Biochemist: The target is an anti-sigma factor antagonist, or possibly one domain of it: MAIIQSERDGVFIFKLDGKIIAPDVQELTDVVQNALSQANDSPKLVFDFKDVTGMDSSGLGALMKIYAAIHPLGGTIAVINVNKHVKNLIVMARLITVFRNFESEDEAIWELLNPPPESPQ

The starting binder is a nanobody, numbered sequentially along its chain: QVQLVESGGGSVQAGGSLRLSCAASGVTLSYYNVGWFRQAPGKQREFVAAITDKKGIKYYADSVKGRFTITRDNAKNTMYLQMDSLKPEDTAVYYCNARTTDPGRRRYDYWGQGTQVTVSS

Predicted complex (target, then binder):
């Protein structure tokens, strides 16, 4: 698995390449934890799944561990370019509100930095 | 008190151009994060483009990047969306939106009534 890390407008971007399965999930958590060592409060993370070829429950578990680490800081997570399989894993685990799904990096950054109000309209 | 009024919609052939305007009253748009969303019949509302309040950083959906340009004229309190190289899949009602910028305060979304854009093949 390869991970390309970048930062855009105060948002951490992790572009994932390959399979997110047991041997490789430790690399994912290590890369993210290293990035977060420089984070302020309310870290905002985008995971780009465009080049992800597979993911299992260990991969989902790694994302949950990352969320658990940032949630006390007010951190939030978006996912982009998820395929049907990855989306189904998130939905079946009832994590769709935790891992917000967007259609592009620009949309994800915008929505994480400018969340809509929660009032019913 | 607050109104966002869209204009500039209409019918155009594929490959054509339109410019949408969003004139604001009751708010000063430069103090808000402002953007365009669209909704085609039977589909969910989707993000199109946005511009931030202070730094003027622009965001675009992948489907419109390179074809659409968001701008803001603070003197006229008006936001624009220049839409070039229009495609039939751009057919939708386009809404302008203004969001409060202050985290930790009551958040407000202001929405216009929408303007119809129809692109014929």
């Amino acid at each position: 698995m390869a991970i390309i890390q970048s930062e855009r407008d105060g948002v951490f971007i992790f572009k994932l390449d390959g399979k997110i399965i047991a041997p490789d999930v430790q690399e994912l958590t290590d890369v993210v934890q290293n990035a977060l060592s420089q984070a302020n409060d309310s870290p905002k993370l985008v995971f780009d799944f465009k080049d992800v070829t597979g993911m299992d429950s260990s991969g989902l578990g790694a994302l949950m561990k990352i969320y658990a680490a940032i949630h006390p800081l007010g951190g939030t997570i978006a996912v982009i370019n998820v395929n049907k399989h990855v989306k189904n894993l998130i939905v079946m685990a009832r994590l769709i509100t935790v891992f917000r799904n967007f259609e592009s990096e620009d949309e994800a950054i915008w929505e994480l930095l400018n969340p809509p109000p929660e009032s019913p309209q | 008190q607050v109104q966002l009024v869209e204009s500039g919609g209409g019918s155009v052939q594929a490959g054509g151009s339109l410019r949408l305007s969003c004139a604001a009253s009751g708010v000063t748009l430069s103090y808000y994060n402002v953007g365009w969303f669209r909704q085609a019949p039977g589909k969910q509302r989707e993000f199109v483009a946005a511009i931030t309040d202070k730094k003027g950083i622009k965001y675009y959906a992948d489907s419109v990047k390179g074809r659409f340009t968001i701008t803001r004229d603070n003197a006229k309190n008006t936001m624009y969306l220049q839409m070039d190289s229009l495609k039939p899949e751009d057919t939708a009602v386009y809404y302008c939106n203004a969001r409060t910028t202050d985290p930790g305060r009551r958040r407000y979304d202001y929405w216009g009534q929408g303007t119809q854009v129809t692109v014929s093949s």

How does it sit?

Structural biologist: Every structure here is computed rather than measured, and each effect rests on a prediction of how well the two proteins fit together. The nanobody covers a helix and the proline-rich tail that follows it near the target's C-terminus. Binder residues Asn33, Phe47, Ala50, Thr52 and Tyr59 surround the target's Trp110. The binder's Lys65 and Arg99 form salt bridges with the target's Asp106 and Glu111, respectively, and CDR3 lies along the tail.

Biochemist: The binder's Tyr108, in CDR3, grazes the target's Pro117. Is predicted binding preserved, improved or reduced following Y108L?

Structural biologist: Preserved, so the starting design remains the running best. Leucine brushes the same proline, which suggests that this marginal contact needs no aromatic ring.

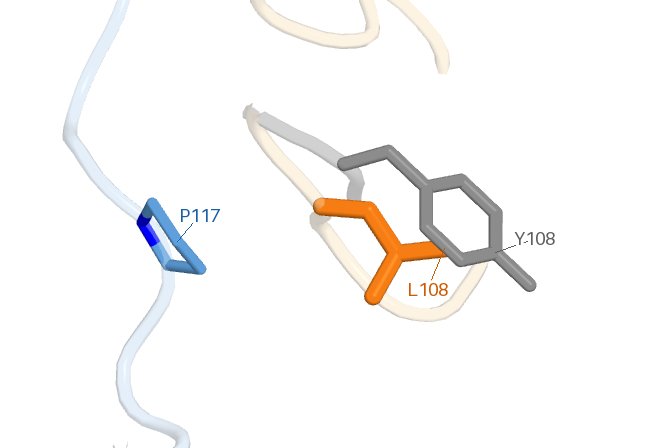
Y108L beside the target's Pro117, with the old side chain gray, the new one orange and target residues blue. Dashes in these pictures mark polar contacts in a single prediction; the text follows the consensus of the predictions, so the two can differ.

Biochemist: Arg99, also in CDR3, pairs with the target's Glu111, hydrogen-bonds to the backbone of Asn114 and rests against Pro116. After the R99Y mutation, does predicted binding go down?

Structural biologist: Yes, sharply, and the variant has no reliable placement. Tyrosine lacks the positive charge that complements Glu111, and its rigid ring probably cannot reproduce arginine's reach.

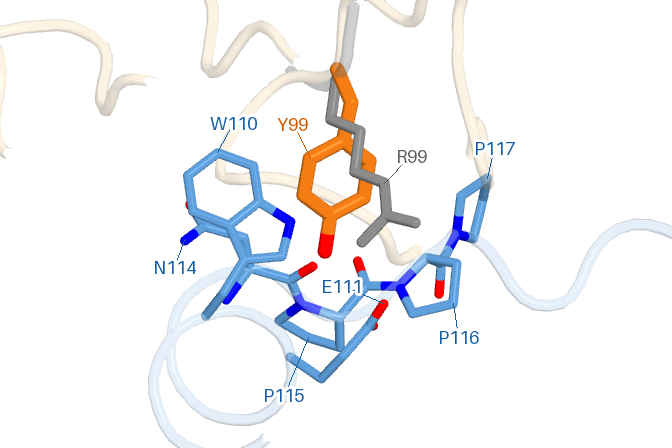
R99Y laid onto the earlier design's pose, near the target's Glu111, Asn114 and Pro116.

Biochemist: In CDR1, Asn33 touches the target's Trp110 and hydrogen-bonds to its Asn114. If the running best acquires N33I, which way would binding move?

Structural biologist: Far downward, the prediction says, leaving the complex uncertain. A branched, hydrophobic side chain may be awkward to fit so close to those two residues.

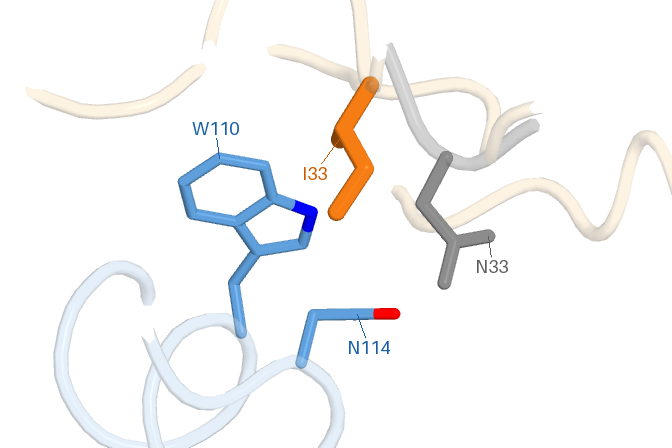
N33I beside the target's Trp110 and Asn114.

Biochemist: Ala50, in CDR2, sits against the target's Trp110. Describe the change in predicted affinity from A50I.

Structural biologist: It falls steeply, and no convincing pose emerges. Alanine's methyl group presumably leaves just enough room for the tryptophan ring, which isoleucine would crowd.

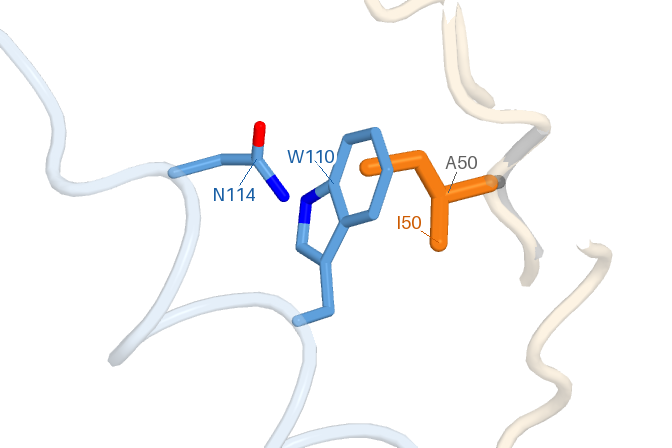
A50I laid onto the earlier design's pose, near the target's Trp110 and Asn114.

Biochemist: Tyr31, in CDR1, makes no lasting contact with the target. Does Y31T preserve, improve or reduce predicted binding?

Structural biologist: It improves it, and this variant becomes the running best. Threonine makes no lasting contact either, so the interface offers no direct explanation. An effect on the loop's shape is one possibility.

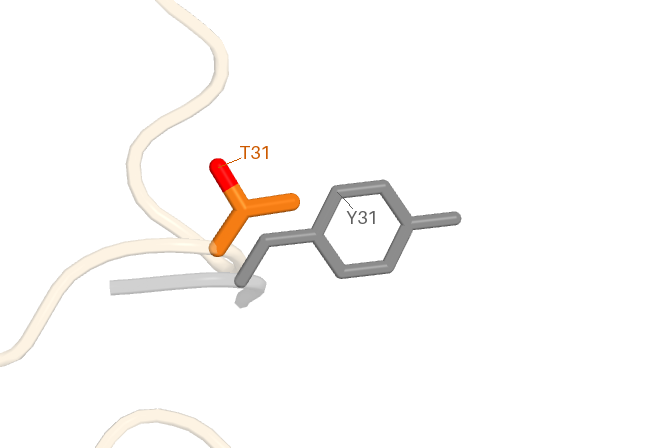
Y31T, with no target residue close enough to be drawn.

Biochemist: Tyr59, in CDR2, hydrogen-bonds to the target's Asp9 and lies against Asp106, Ile109 and Trp110. Is binding expected to drop with Y59L?

Structural biologist: Yes, heavily, and the binder no longer settles into a clear position. Leucine is hydrophobic, but it lacks both the broad ring and the hydroxyl, which together probably tie these target residues to the binder.

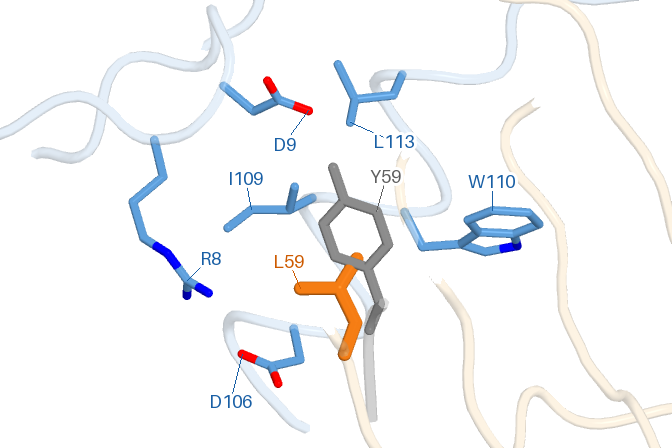
Y59L among the target's Asp9, Asp106, Ile109 and Trp110.

Biochemist: Ile51, in CDR2, skims the target's Trp110, while Arg107, in CDR3, rests on its Pro117. Suppose the running best gains both I51V and R107A. Where would binding go?

Structural biologist: Probably nowhere; the prediction stays flat, and neither mutation is kept. Val51 still skims Trp110, while Ala107 has no persistent contact. The arginine's hold on the tail looks dispensable, at least in this pairing.

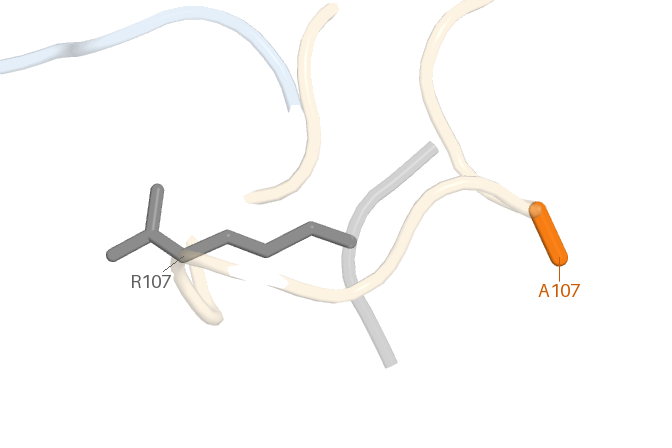
R107A, with the old binder laid onto the new pose and no target residue close enough to be drawn.

Biochemist: Staying with Ile51 and its light touch on the target's Trp110, how does predicted affinity change with I51L?

Structural biologist: It holds steady. Leucine keeps that faint contact, so the exact shape of this aliphatic side chain seems to matter little.

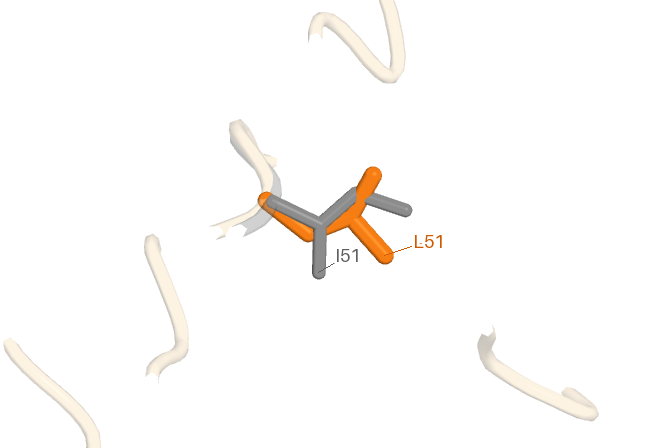
I51L, with no target residue near enough to show.

Biochemist: Back to Tyr108, at the edge of the target's Pro117. Is predicted binding kept, raised or lowered by Y108F?

Structural biologist: Kept, with no change of running best. Phenylalanine grazes the proline just as tyrosine does, suggesting that the hydroxyl adds little.

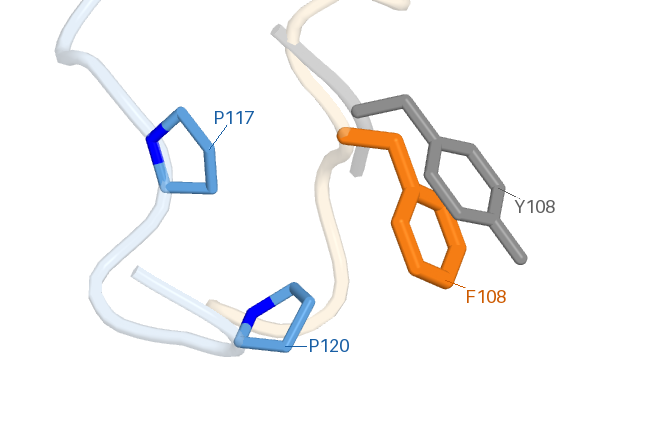
Y108F near the target's Pro117 and Pro120.

Biochemist: In the running best, Arg99 still engages the target's Glu111 and the backbone of Asn114. Does predicted binding decline after R99N?

Structural biologist: Yes, severely, with no dependable pose. Asparagine can donate hydrogen bonds, but it is short and neutral. Taken with the tyrosine result, this suggests that the site wants a positive charge on a long side chain.

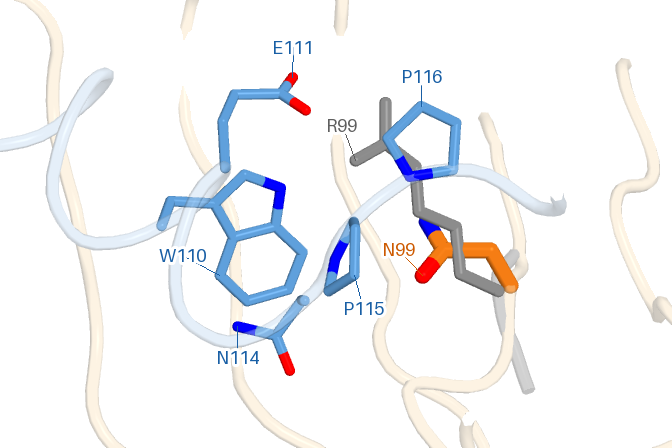
R99N laid onto the earlier design's pose, near the target's Glu111 and Asn114.

Biochemist: Val34, in CDR1, only just reaches the target's Trp110. Which direction would binding take with V34S?

Structural biologist: Most likely neither, as the prediction is level. Serine retains the glancing contact, so the interface apparently does not depend on a hydrophobic side chain here.

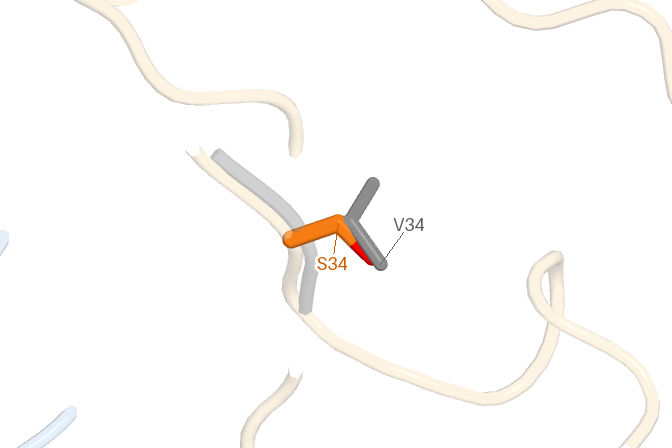
V34S, with no target residue close enough to appear.

Biochemist: Lys58, in CDR2, brushes the target's Asp106. What happens to predicted affinity with K58R?

Structural biologist: It stays about the same, so lysine remains. Arginine preserves the charge and the slight contact, and gains no salt bridge. A nearby acidic residue does not guarantee a pairing.

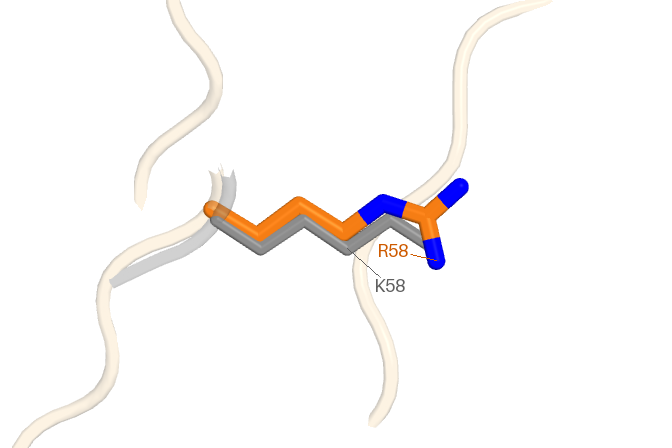
K58R, with no target residue near enough to be drawn.

Biochemist: Now V34A together with Y59R. Val34 skims the target's Trp110, and Tyr59 contacts Asp9, Asp106, Ile109 and Trp110. Is predicted binding preserved, improved or reduced?

Structural biologist: Greatly reduced, and the docking becomes uncertain. The mutations are not separated, but Y59R is the likelier cause, since position 34 tolerates serine. Arginine might seem suited to the two aspartates, yet it probably cannot replace the ring against Ile109 and Trp110.

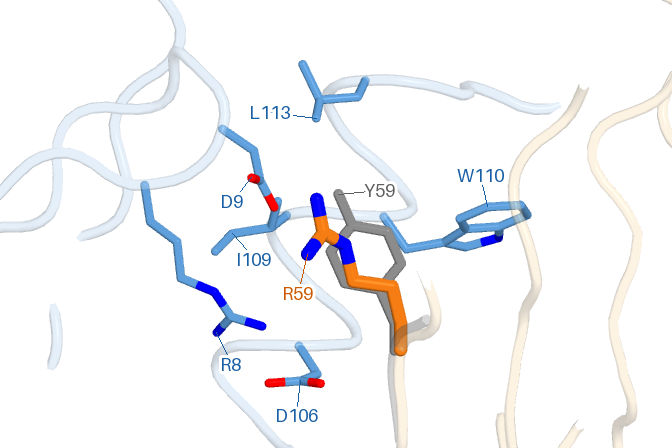
Y59R laid onto the earlier design's pose, near the target's Asp9, Asp106, Ile109 and Trp110.

Biochemist: Take Y59I with Y108F, changing the tyrosine among those same target residues and the one beside Pro117. Does predicted binding go down?

Structural biologist: Yes, a long way, with no trustworthy pose. Y108F alone is neutral, which points to Y59I. Like leucine, isoleucine offers neither a flat aromatic face nor a hydrogen bond to Asp9.

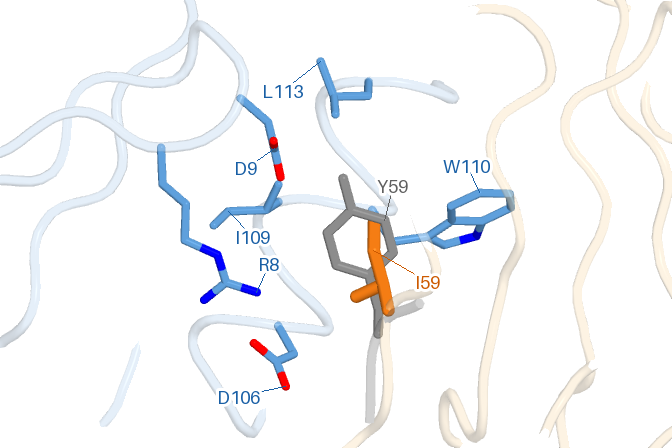
Y59I among the target's Asp9, Asp106, Ile109 and Trp110.

Biochemist: Asp109, in the binder's CDR3, lies against the target's Pro117. If the running best acquires D109E, how would binding move?

Structural biologist: Upward, by the prediction, making this the new running best, with Y31T retained. Glutamate keeps the charge and touches the same proline. Its extra methylene may fit the ring better, though no new partner appears to explain the gain.

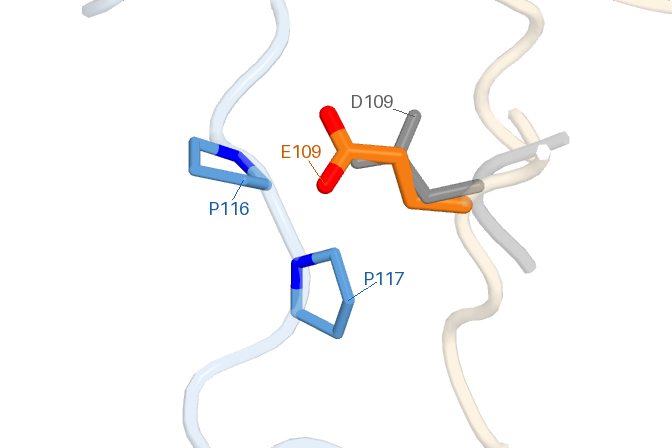
D109E beside the target's Pro116 and Pro117.

Biochemist: Asn33 contacts the target's Trp110 and hydrogen-bonds to Asn114, while Asp53, in CDR2, has no consistent target contact. Describe the change in predicted affinity from N33G plus D53N.

Structural biologist: It rises, and both mutations join the running best. Gly33 only grazes Trp110, and Asn53 makes no stable contact. Neither can take the credit alone, but the hydrogen bond to Asn114 is evidently expendable here. That suggests isoleucine's trouble at position 33 lies in its bulk or shape.

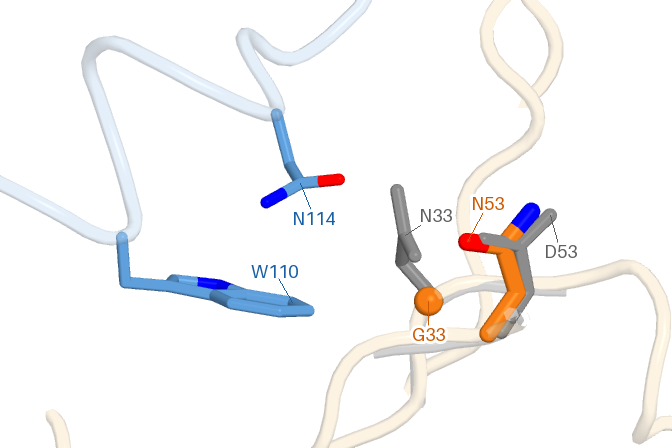
N33G and D53N, with the target's Trp110 and Asn114.

Biochemist: The binder's Ala50 meets the target's Trp110, and its Glu109 meets Pro117. With A50W and E109F, is predicted binding maintained, strengthened or weakened?

Structural biologist: Much weakened, and no pose is convincing. Tryptophan at position 50 probably crowds Trp110, as isoleucine seems to. Exchanging the acidic Glu109 for a ring may also hurt, and this variant cannot tell the two apart.

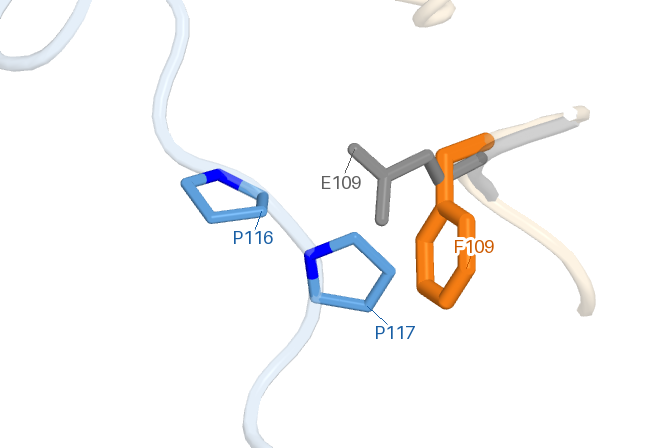
E109F laid onto the earlier design's pose, near the target's Pro116 and Pro117.

Biochemist: Thr100 and Pro103, both in CDR3, have no sustained contact with the target. After T100L and P103S, does predicted binding fall?

Structural biologist: No, it stays level, and the pair is not kept. Neither new residue engages the target steadily. Elsewhere, the binder's Asp62 loses its contact with the target's Ser104, at no apparent cost.

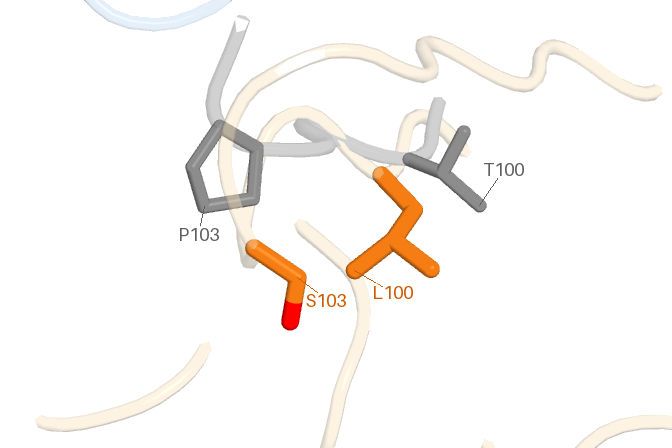
T100L and P103S, with no target residue close enough to be drawn.

Biochemist: Which design is best overall?

Structural biologist: The one carrying Y31T, N33G, D53N and D109E. Its interface is confidently modelled, and it is predicted to bind far better than the starting design. Its sequence is: QVQLVESGGGSVQAGGSLRLSCAASGVTLSTYGVGWFRQAPGKQREFVAAITNKKGIKYYADSVKGRFTITRDNAKNTMYLQMDSLKPEDTAVYYCNARTTDPGRRRYEYWGQGTQVTVSS

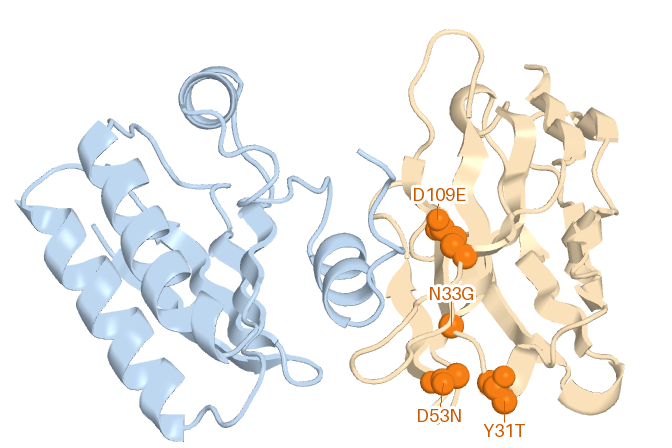
The final complex, with the target pale blue, the binder pale orange and the side chains that differ from the start as orange spheres.

Biochemist: So what does this target want from a binder?

Structural biologist: The predictions favor a close fit around the target's Trp110, with polar anchors on either side. The binder's Tyr59 supplies a ring for Ile109 and Trp110 and a hydrogen bond to Asp9. Arg99 supplies a long, positively charged side chain for Glu111 and the backbone of Asn114. Beside Trp110, small residues are favored: alanine at position 50, and glycine at 33 when accompanied by Asn53.

The binder's Phe47 and Thr52 also flank the tryptophan, Ile57 meets Asp9, and Lys65 and the backbone of Tyr60 hold Asp106, although no variant tests those positions. Glutamate is preferred over aspartate at binder position 109, against the target's Pro117, and threonine over tyrosine at 31, for reasons the contacts leave unclear. Positions 34, 51, 58, 100, 103, 107 and 108 accept some substitutions without predicted gain. Above all, the predictions argue against replacing Tyr59 or Arg99, or putting bulky hydrophobic side chains at positions 33 and 50.